User: The target is the aromatic hydrocarbon utilization transcriptional regulator CatR.

Target sequence: MDVELRHLRSLVEVVDSGTFTDAGIELGISQTAVSRNVAALESLLGVRLLHRTTRSVDLTAAGERVLRHARRALAVVADMRHDAAAGASTIRIGYAWSALGKHTPEFQRRWAAALPFHELQLTRTNTSTAGLAEGTSDLAILRRVPDTKGLELVLIGAEKRYCALSVDDPLAAKRTVTLAQVATSALAIDHCTGSTRLDLWADGSQPPNTIPTNDIDDWLTVIGSGDARGITAESTAHQYRRQGITYRAVRDASPVPVYAAWAKNDPPAMLQDIITLLAGLYR

Starting minibinder: MKTKEEIEKEIEEIEKKLIELAEKYKGRVVPIGDDDDIGVIYDKEKADDIEKIELLQFELMKLR

The two are predicted to dock like this:
């Protein structure tokens, strides 16, 4: 018996979901089937990939190496499906929270004029590479450099930082805020797709605690309840207006970098033209 | 308030530093945007200090 895609999908989903039960829900199969697929993979490779504990799923050293290969293989299959369905004329651009904010309509107009033989697809993918590692995008708009290897990046622009607040937050009475003021409360932070890291503050001036969140809606819910403040890019403040939440510019924060990124060994068609169009929006 | 000539000289100095860093880290200098602006395409794994490249590019954006 040979290594099959269902084995690889099960391994990846167990790691991404954190439990065999949740992986089964995501894959539309039983937890028992997920467990059998991972066990089959371990038997075929002759090594254990996971430490089996009662509390968590932990990768072995071999599991970490195999996981990287499994993700790459699944990404190639996703690319194959894309190429079969859409053809080479479609360029998929991924983003996690916001694409280009207020610039997105102008980008689409400039694309149509400059690249009439290539279809633009903007795809929201809430992952650190906005679809590059998953094989769902050819180029990504990122506001944070991901840990993923094998990427090339170019800085296309910068955006002001904004603090997201409950309307009942005392800081909502101010026109602008400082990093020190924001740090007097907990910080809602998305470590995977958010634009903000704790190194925005100097040592000793960081928020007293953080509340981890999984996406923009979760992040806004935590902030709207008054349990935390958030810091984000101008594009988020523009695109994600919500009752009970207000935004204030953070006047002493460094700007949010905006990158275009792609796989270094598989750049999209028309890369230079795309970079020129994107950067031109941030002038 | 700085003169147009003073701003253009600052831009040239920053671009020179950016080109030197790109060569050091084997990045690629490319045209970017509509008016002779340059950017650096870099391999994430080869750049020792992406922050220096970012700081220089942020300074260029302030001057424009």
């Amino acid at each position: 018996m040979d290594v099959e895609l269902r084995h690889l999908r099960s391994l990846v989903e167990v790691v991404d979901s954190g439990t065999f039960t949740d992986a089964g829900i995501e894959l539309g199969i039983s937890q028992t089937a997920v467990s059998r697929n991972v066990a089959a993979l371990e038997s075929l490779l002759g090594v254990r990939l996971l430490h089996r504990t009662t509390r968590s799923v932990d990768l072995t050293a071999a599991g970490e190496r195999v996981l990287r290969h499994a993700r790459r293989a699944l990404a190639v299959v996703a690319d194959m499906r894309h190429d079969a369905a859409a053809g080479a004329s479609t360029i998929r651009i991924g983003y996690a929270w916001s694409a280009l904010g207020k610039h997105t309509p102008e980008f689409q107009r400039r694309w149509a004029a400059a690249l009439p033989f290539h279809e633009l697809q903007l795809t929201r993918t809430n992952t650190s590479t906005a679809g590059l590692a998953e094989g769902t995008s050819d180029l990504a708009i990122l506001r944070r450099v991901p840990d993923t290897k094998g990427l090339e990046l170019v800085l296309i622009g910068a955006e002001k930082r904004y603090c997201a607040l409950s309307v009942d937050d005392p800081l909502a009475a101010k026109r602008t805020v400082t990093l020190a003021q924001v740090a007097t409360s907990a910080l809602a932070i998305d470590h995977c797709t958010g634009s903000t890291r704790l190194d925005l503050w100097a040592d000793g001036s960081q928020p007293p605690n953080t509340i981890p969140t999984n996406d923009i809606d979760d992040w806004l819910t935590v902030i709207g309840s008054g349990d935390a403040r958030g810091i984000t890019a101008e594009s988020t403040a523009h695109q994600y207006r919500r009752q009970g939440i207000t935004y204030r510019a953070v006047r002493d924060a460094s700007p949010v970098p905006v990158y275009a990124a792609w796989a270094k060994n598989d750049p999209p068609a028309m890369l230079q033209d795309i970079i020129t169009l994107l950067a031109g929006l941030y002038r | 308030m700085k003169t147009k000539e003073e701003i253009e000289k600052e831009i040239e100095e920053i671009e020179k530093k950016l080109i030197e860093l790109a060569e050091k880290y084997k990045g690629r200098v490319v045209p970017i945007g509509d008016d002779d602006d340059i950017g650096v395409i870099y391999d994430k794994e080869k750049a020792d200090d992406i922050e220096k490249i970012e700081l220089l590019q942020f300074e260029l954006m302030k001057l424009r």

Advisor: All structures and binding effects here are computed, not measured, and may be mistaken.

User: Is Q57K+M61L predicted to improve on the starting design?

Advisor: No, it is a large step backward. In the binder's second helix, Gln57 rests on target Leu155, and Met61 on target Gly157 and Ala158. The candidate has no reliable placement, so its contacts cannot explain the loss. A charge beside Leu155 may be unwelcome, or leucine may fit less well than flexible methionine. The starting design remains the incumbent.

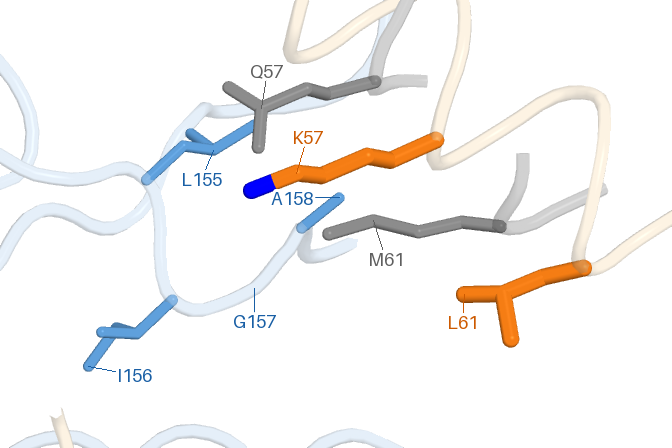
Q57K+M61L overlaid on the earlier pose, with old side chains gray, new ones orange, and target Leu155, Gly157 and Ala158 blue. Dashes in these pictures mark polar contacts in a single prediction; the description keeps to bonds found in a majority of the models.

User: Does Y42F+D43E make a better predicted binder?

Advisor: No, a far worse one. On the binder's second strand, Tyr42 pairs its backbone with target Leu153, and Asp43 forms a salt bridge with target Lys264. Removing a hydroxyl and lengthening an acid look conservative, yet the model no longer settles on a complex, for no evident reason.

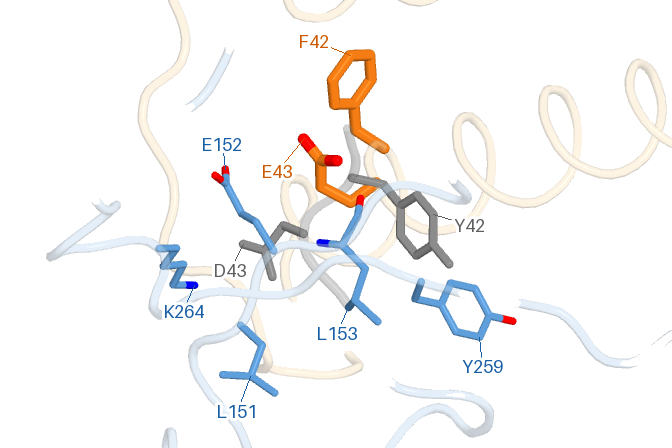
Y42F+D43E overlaid on the earlier pose, near target Leu153 and Lys264.

User: Is I32R+K44D harmful or helpful?

Advisor: Very harmful, the predictions suggest. The binder's loop residue Ile32 lies against target Ile275 and Ala279, while its Lys44 hydrogen-bonds to the backbone of target Pro146 and Asp147. Docking becomes uncertain, perhaps because arginine brings charge to a nonpolar patch, or because aspartate repels Asp147.

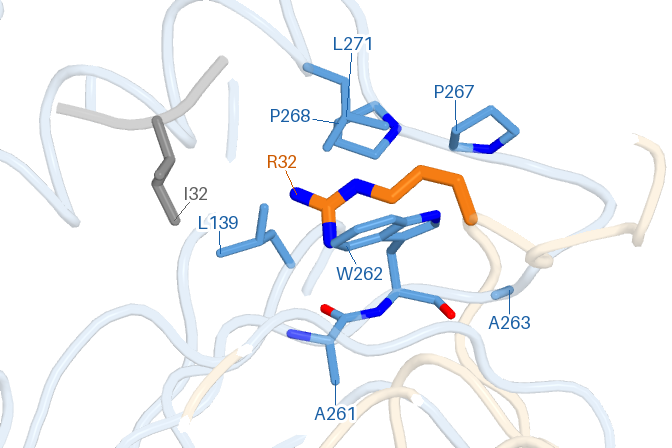
I32R overlaid on the earlier pose, with target Trp262, Pro267 and Leu271.

User: Will the target be bound less tightly after D35A+D37Y?

Advisor: Yes, much less tightly, by prediction, with no dependable binding geometry. Both changes remove acids from a binder loop. Asp35 has no lasting contact, but Asp37 pairs with target Arg283, a salt bridge that tyrosine cannot supply. That loss may contribute.

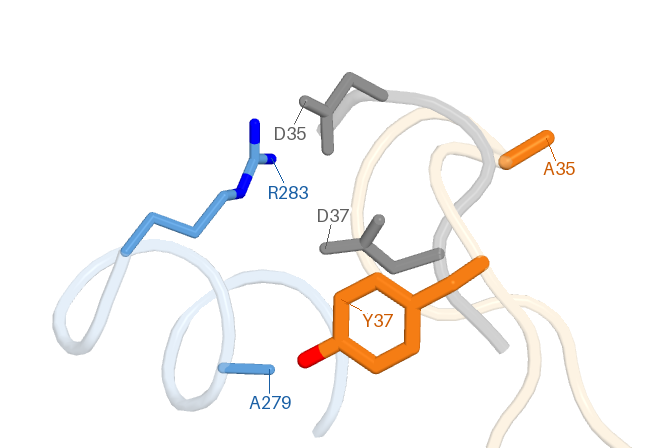
D35A+D37Y with target Ala279 and Arg283.

User: Is D34E+D43F expected to keep, gain or lose binding?

Advisor: It is likely to lose a great deal. The binder's loop residue Asp34 makes no steady contact, whereas phenylalanine at 43 gives up the charge that pairs with target Lys264. The latter is the likelier cause, though the candidate's position is too uncertain to tell.

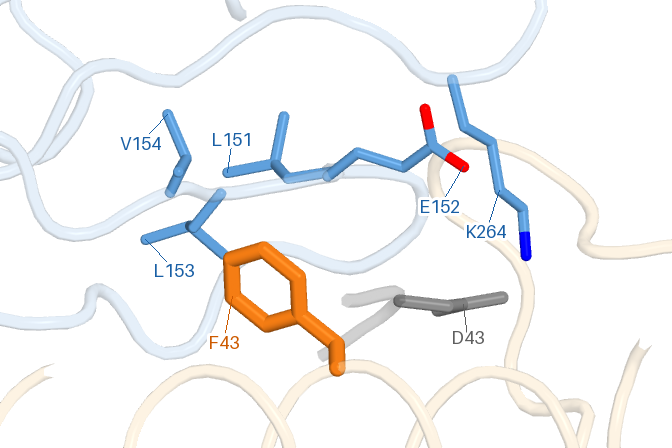
D43F overlaid on the earlier pose, near target Glu152 and Lys264.

User: If we swap in R28K+Y42R+E54N, does the binder hold on any differently?

Advisor: Yes, its predicted hold weakens sharply. In the incumbent, Arg28 on the first strand pairs with target Glu152, Tyr42 lies on target Leu153, and Glu54 in the second helix hydrogen-bonds to target Tyr259. No convincing complex remains. The shorter lysine and asparagine might miss their partners, and arginine may suit Leu153 poorly.

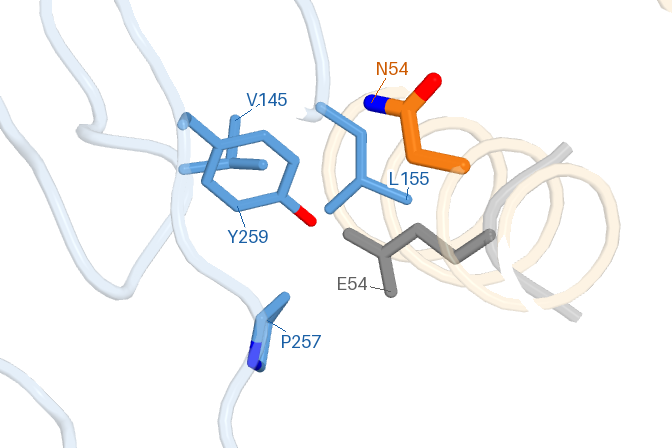
E54N with target Pro257 and Tyr259.

User: Is Y42V+K44L+D48T predicted to improve on the incumbent?

Advisor: Yes, and it becomes the new incumbent. Binder Leu44 gives up lysine's hydrogen bonds to target Pro146 and Asp147, but nestles among target Val145, Pro146, Leu151 and Leu153, keeping the backbone bond to Leu151. That nonpolar patch plausibly suits leucine. Binder Val42, a good strand former, retains the backbone pairing with Leu153 without tyrosine's packing, and loop position 48 still has no steady contact. Elsewhere, binder Glu54 gains contact with target Pro257, and binder Glu45 loses its hydrogen bond to target Gly150. No single change can take the credit.

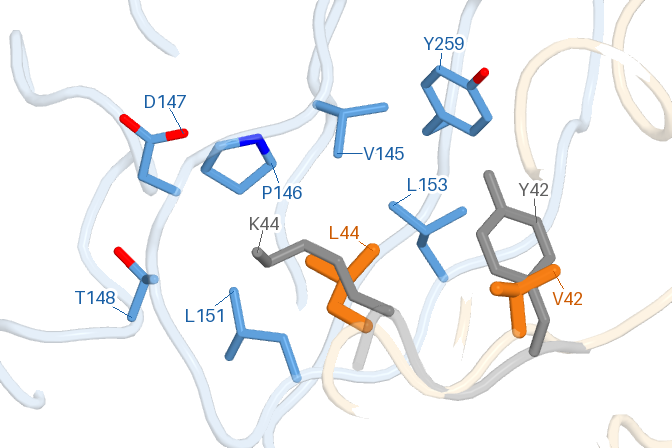
Y42V+K44L with target Val145, Pro146, Leu151 and Leu153.

User: Does I32Q+L44A+I50L make this a better binder?

Advisor: No, a much worse one in the model. Binder Ala44 keeps target Leu151 and Leu153 but no longer reaches Val145 or Pro146. In the binder's second helix, Leu50 trades Val145 for target Tyr259, and binder Asp43 stops packing against target Lys264. Binder Gln32 adds a hydrogen bond to the backbone of target Leu155, but uncovering the Val145 patch may outweigh it.

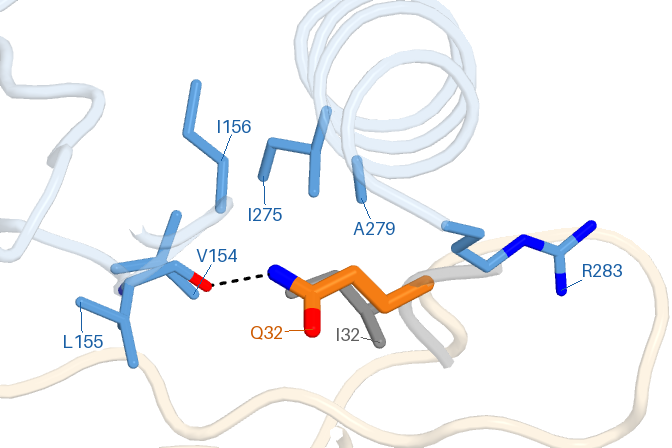
I32Q with target Leu155, Ile275 and Ala279.

User: Is I41P+D43Y harmful or helpful?

Advisor: Severely harmful, as computed, leaving no trustworthy pose. Binder Ile41 sits against target Glu152, Val154 and Trp262. Proline lacks a backbone NH and could distort this strand right beside its pairing with the target, while tyrosine removes the charge facing target Lys264.

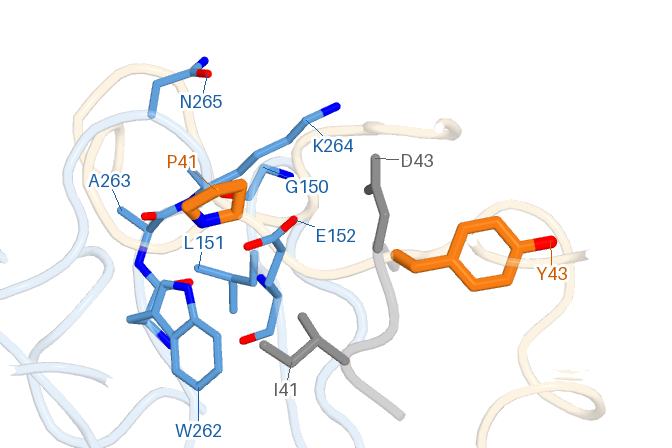
I41P+D43Y overlaid on the earlier pose, near target Glu152, Trp262 and Lys264.

User: Will the target be bound less tightly after D37W+M61L?

Advisor: Yes, predicted binding is far weaker. Binder Trp37 still touches target Arg283, but the salt bridge is gone. Binder Leu61 meets target Gly157 just as methionine does. The lost charge pair is a plausible cause, although M61L now appears in two poor candidates and cannot be cleared.

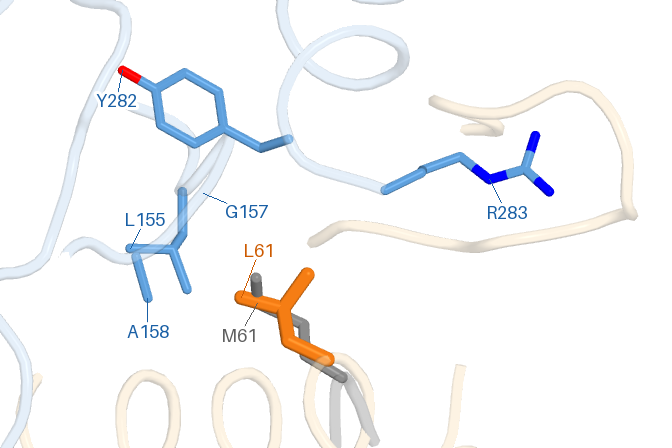
M61L with target Gly157, Ala158 and Arg283.

User: Should I41W+D43W keep, gain or lose binding?

Advisor: It is expected to lose heavily, and the model cannot place it securely. Two bulky rings on the binder's second strand may crowd the surface where its Ile41 meets target Val154 and Trp262. The acid that pairs with target Lys264 disappears too.

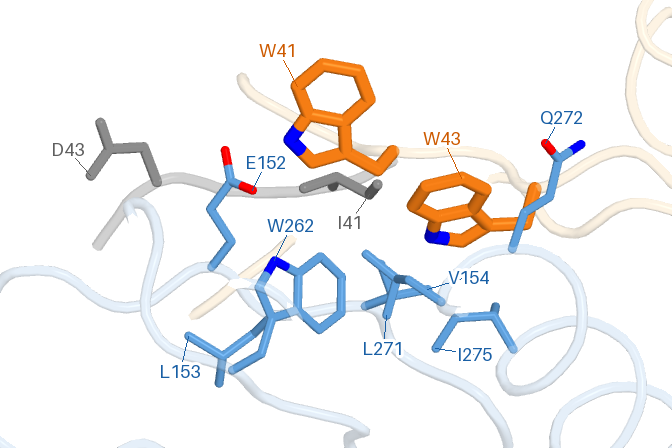
I41W+D43W with target Glu152, Val154 and Trp262.

User: With I32L+Q57M, does the binder hold on any differently?

Advisor: Yes, it is predicted to hold on better, and both changes carry forward. Binder Leu32 keeps target Ala279, leaves Ile275, and makes a backbone hydrogen bond to target Arg283. Binder Met57 lies on target Leu155 as glutamine does, perhaps offering a better nonpolar match. Binder Val42 also gains packing against target Leu153. Either change could be responsible.

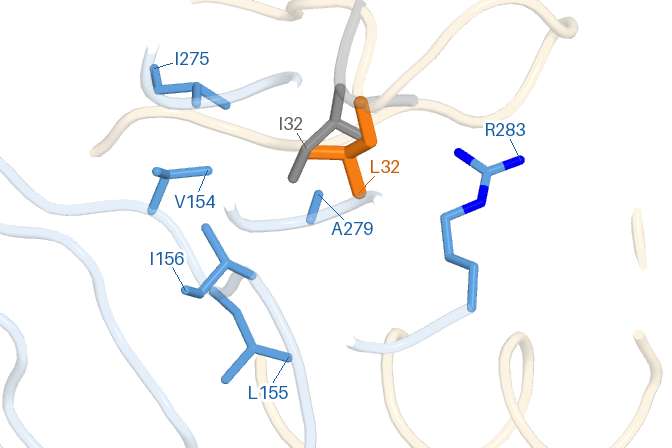
I32L with target Ile275, Ala279 and Arg283.

User: Is L32I+I50V predicted to improve on the incumbent?

Advisor: No, it is a step backward. Binder Ile32 regains target Ile275 but loses the bond to Arg283. The binder's smaller Val50 only grazes target Val145, Leu153 and Tyr259, and its Val42 side chain loses Leu153. Looser packing may explain the decline, though the reversal at 32 could contribute.

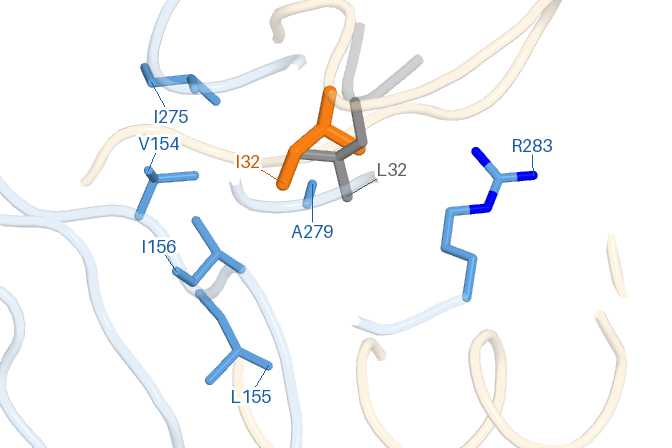
L32I with target Ile275, Ala279 and Arg283.

User: Does V42K+M61Y make a better binder?

Advisor: No, a far worse one by prediction, with no clear docking arrangement. Lysine puts a charge where binder Val42 meets target Leu153, and tyrosine may be too bulky where binder Met61 approaches target Gly157. Both explanations are tentative.

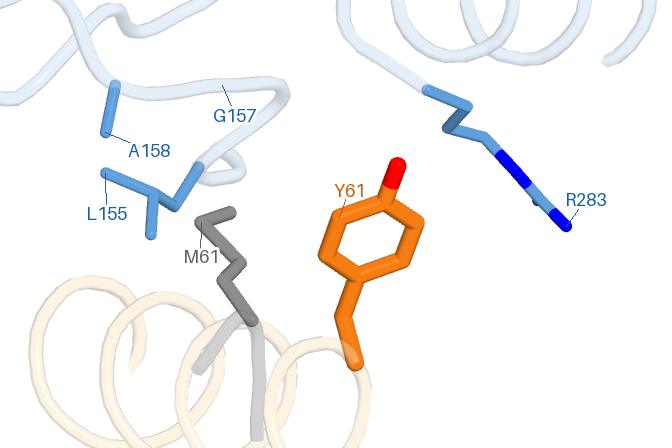
M61Y overlaid on the earlier pose, near target Gly157 and Ala158.

User: Is E45D+E51W harmful or helpful?

Advisor: Helpful, according to the model, so this candidate becomes the incumbent. The binder's loop residue Asp45 keeps glutamate's contact with target Lys149 and salt bridge with Lys264, and recovers the hydrogen bond to the backbone of target Gly150. The shorter acid may fit more neatly. Position 51 in the binder's second helix has no steady contact before or after, so any contribution from tryptophan is unexplained.

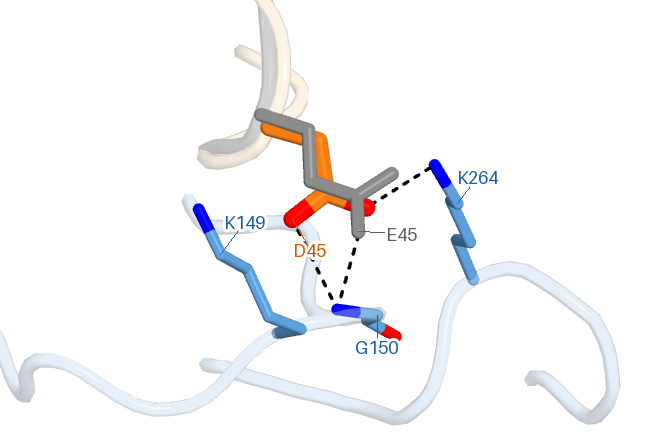
E45D with target Lys149, Gly150 and Lys264.

User: Which design comes out best overall?

Advisor: The one carrying I32L+Y42V+K44L+E45D+D48T+E51W+Q57M. It is predicted to be far better than the start, with a confidently modelled interface.

Final sequence: MKTKEEIEKEIEEIEKKLIELAEKYKGRVVPLGDDDDIGVIVDLDKATDIWKIELLMFELMKLR

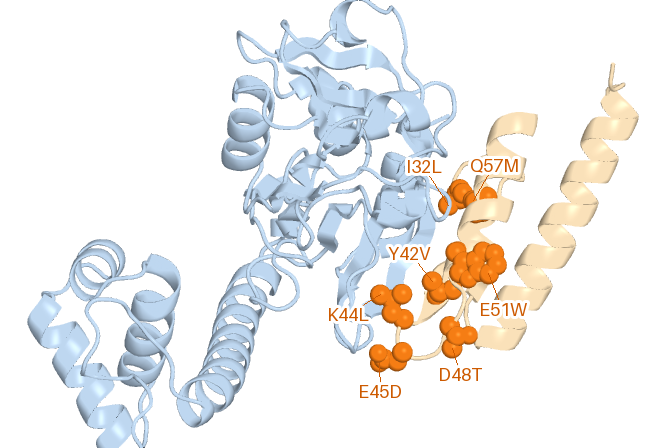
The final complex, with the target pale blue, the binder pale orange, and side chains that differ from the start as orange spheres.

User: What does this target want from a binder?

Advisor: The predictions favor backbone pairing from binder positions 42 and 44 to target Leu153 and Leu151, surrounded by nonpolar side chains. The binder's Ile41 covers target Val154 and Trp262, its Val42 meets Leu153, its Leu44 and Ile50 cover Val145 and Leu153, and its Leu32 meets Ala279. Along the binder's helix, Met57, Phe58 and Met61 rest on target Leu155, Pro257 and Gly157, respectively.

They also favor complementary polar groups: binder Arg28 for target Glu152, aspartates at 35 and 37 for target Arg283, aspartates at 43 and 45 for target Lys264, and binder Glu54 for target Tyr259.

Candidates fare poorly when they replace binder Asp37 or Asp43, shrink 44 or 50, put proline or tryptophan at 41, add positive charge at 32, 42 or 57, or replace Met61. Every candidate combines changes, so these preferences remain inferences.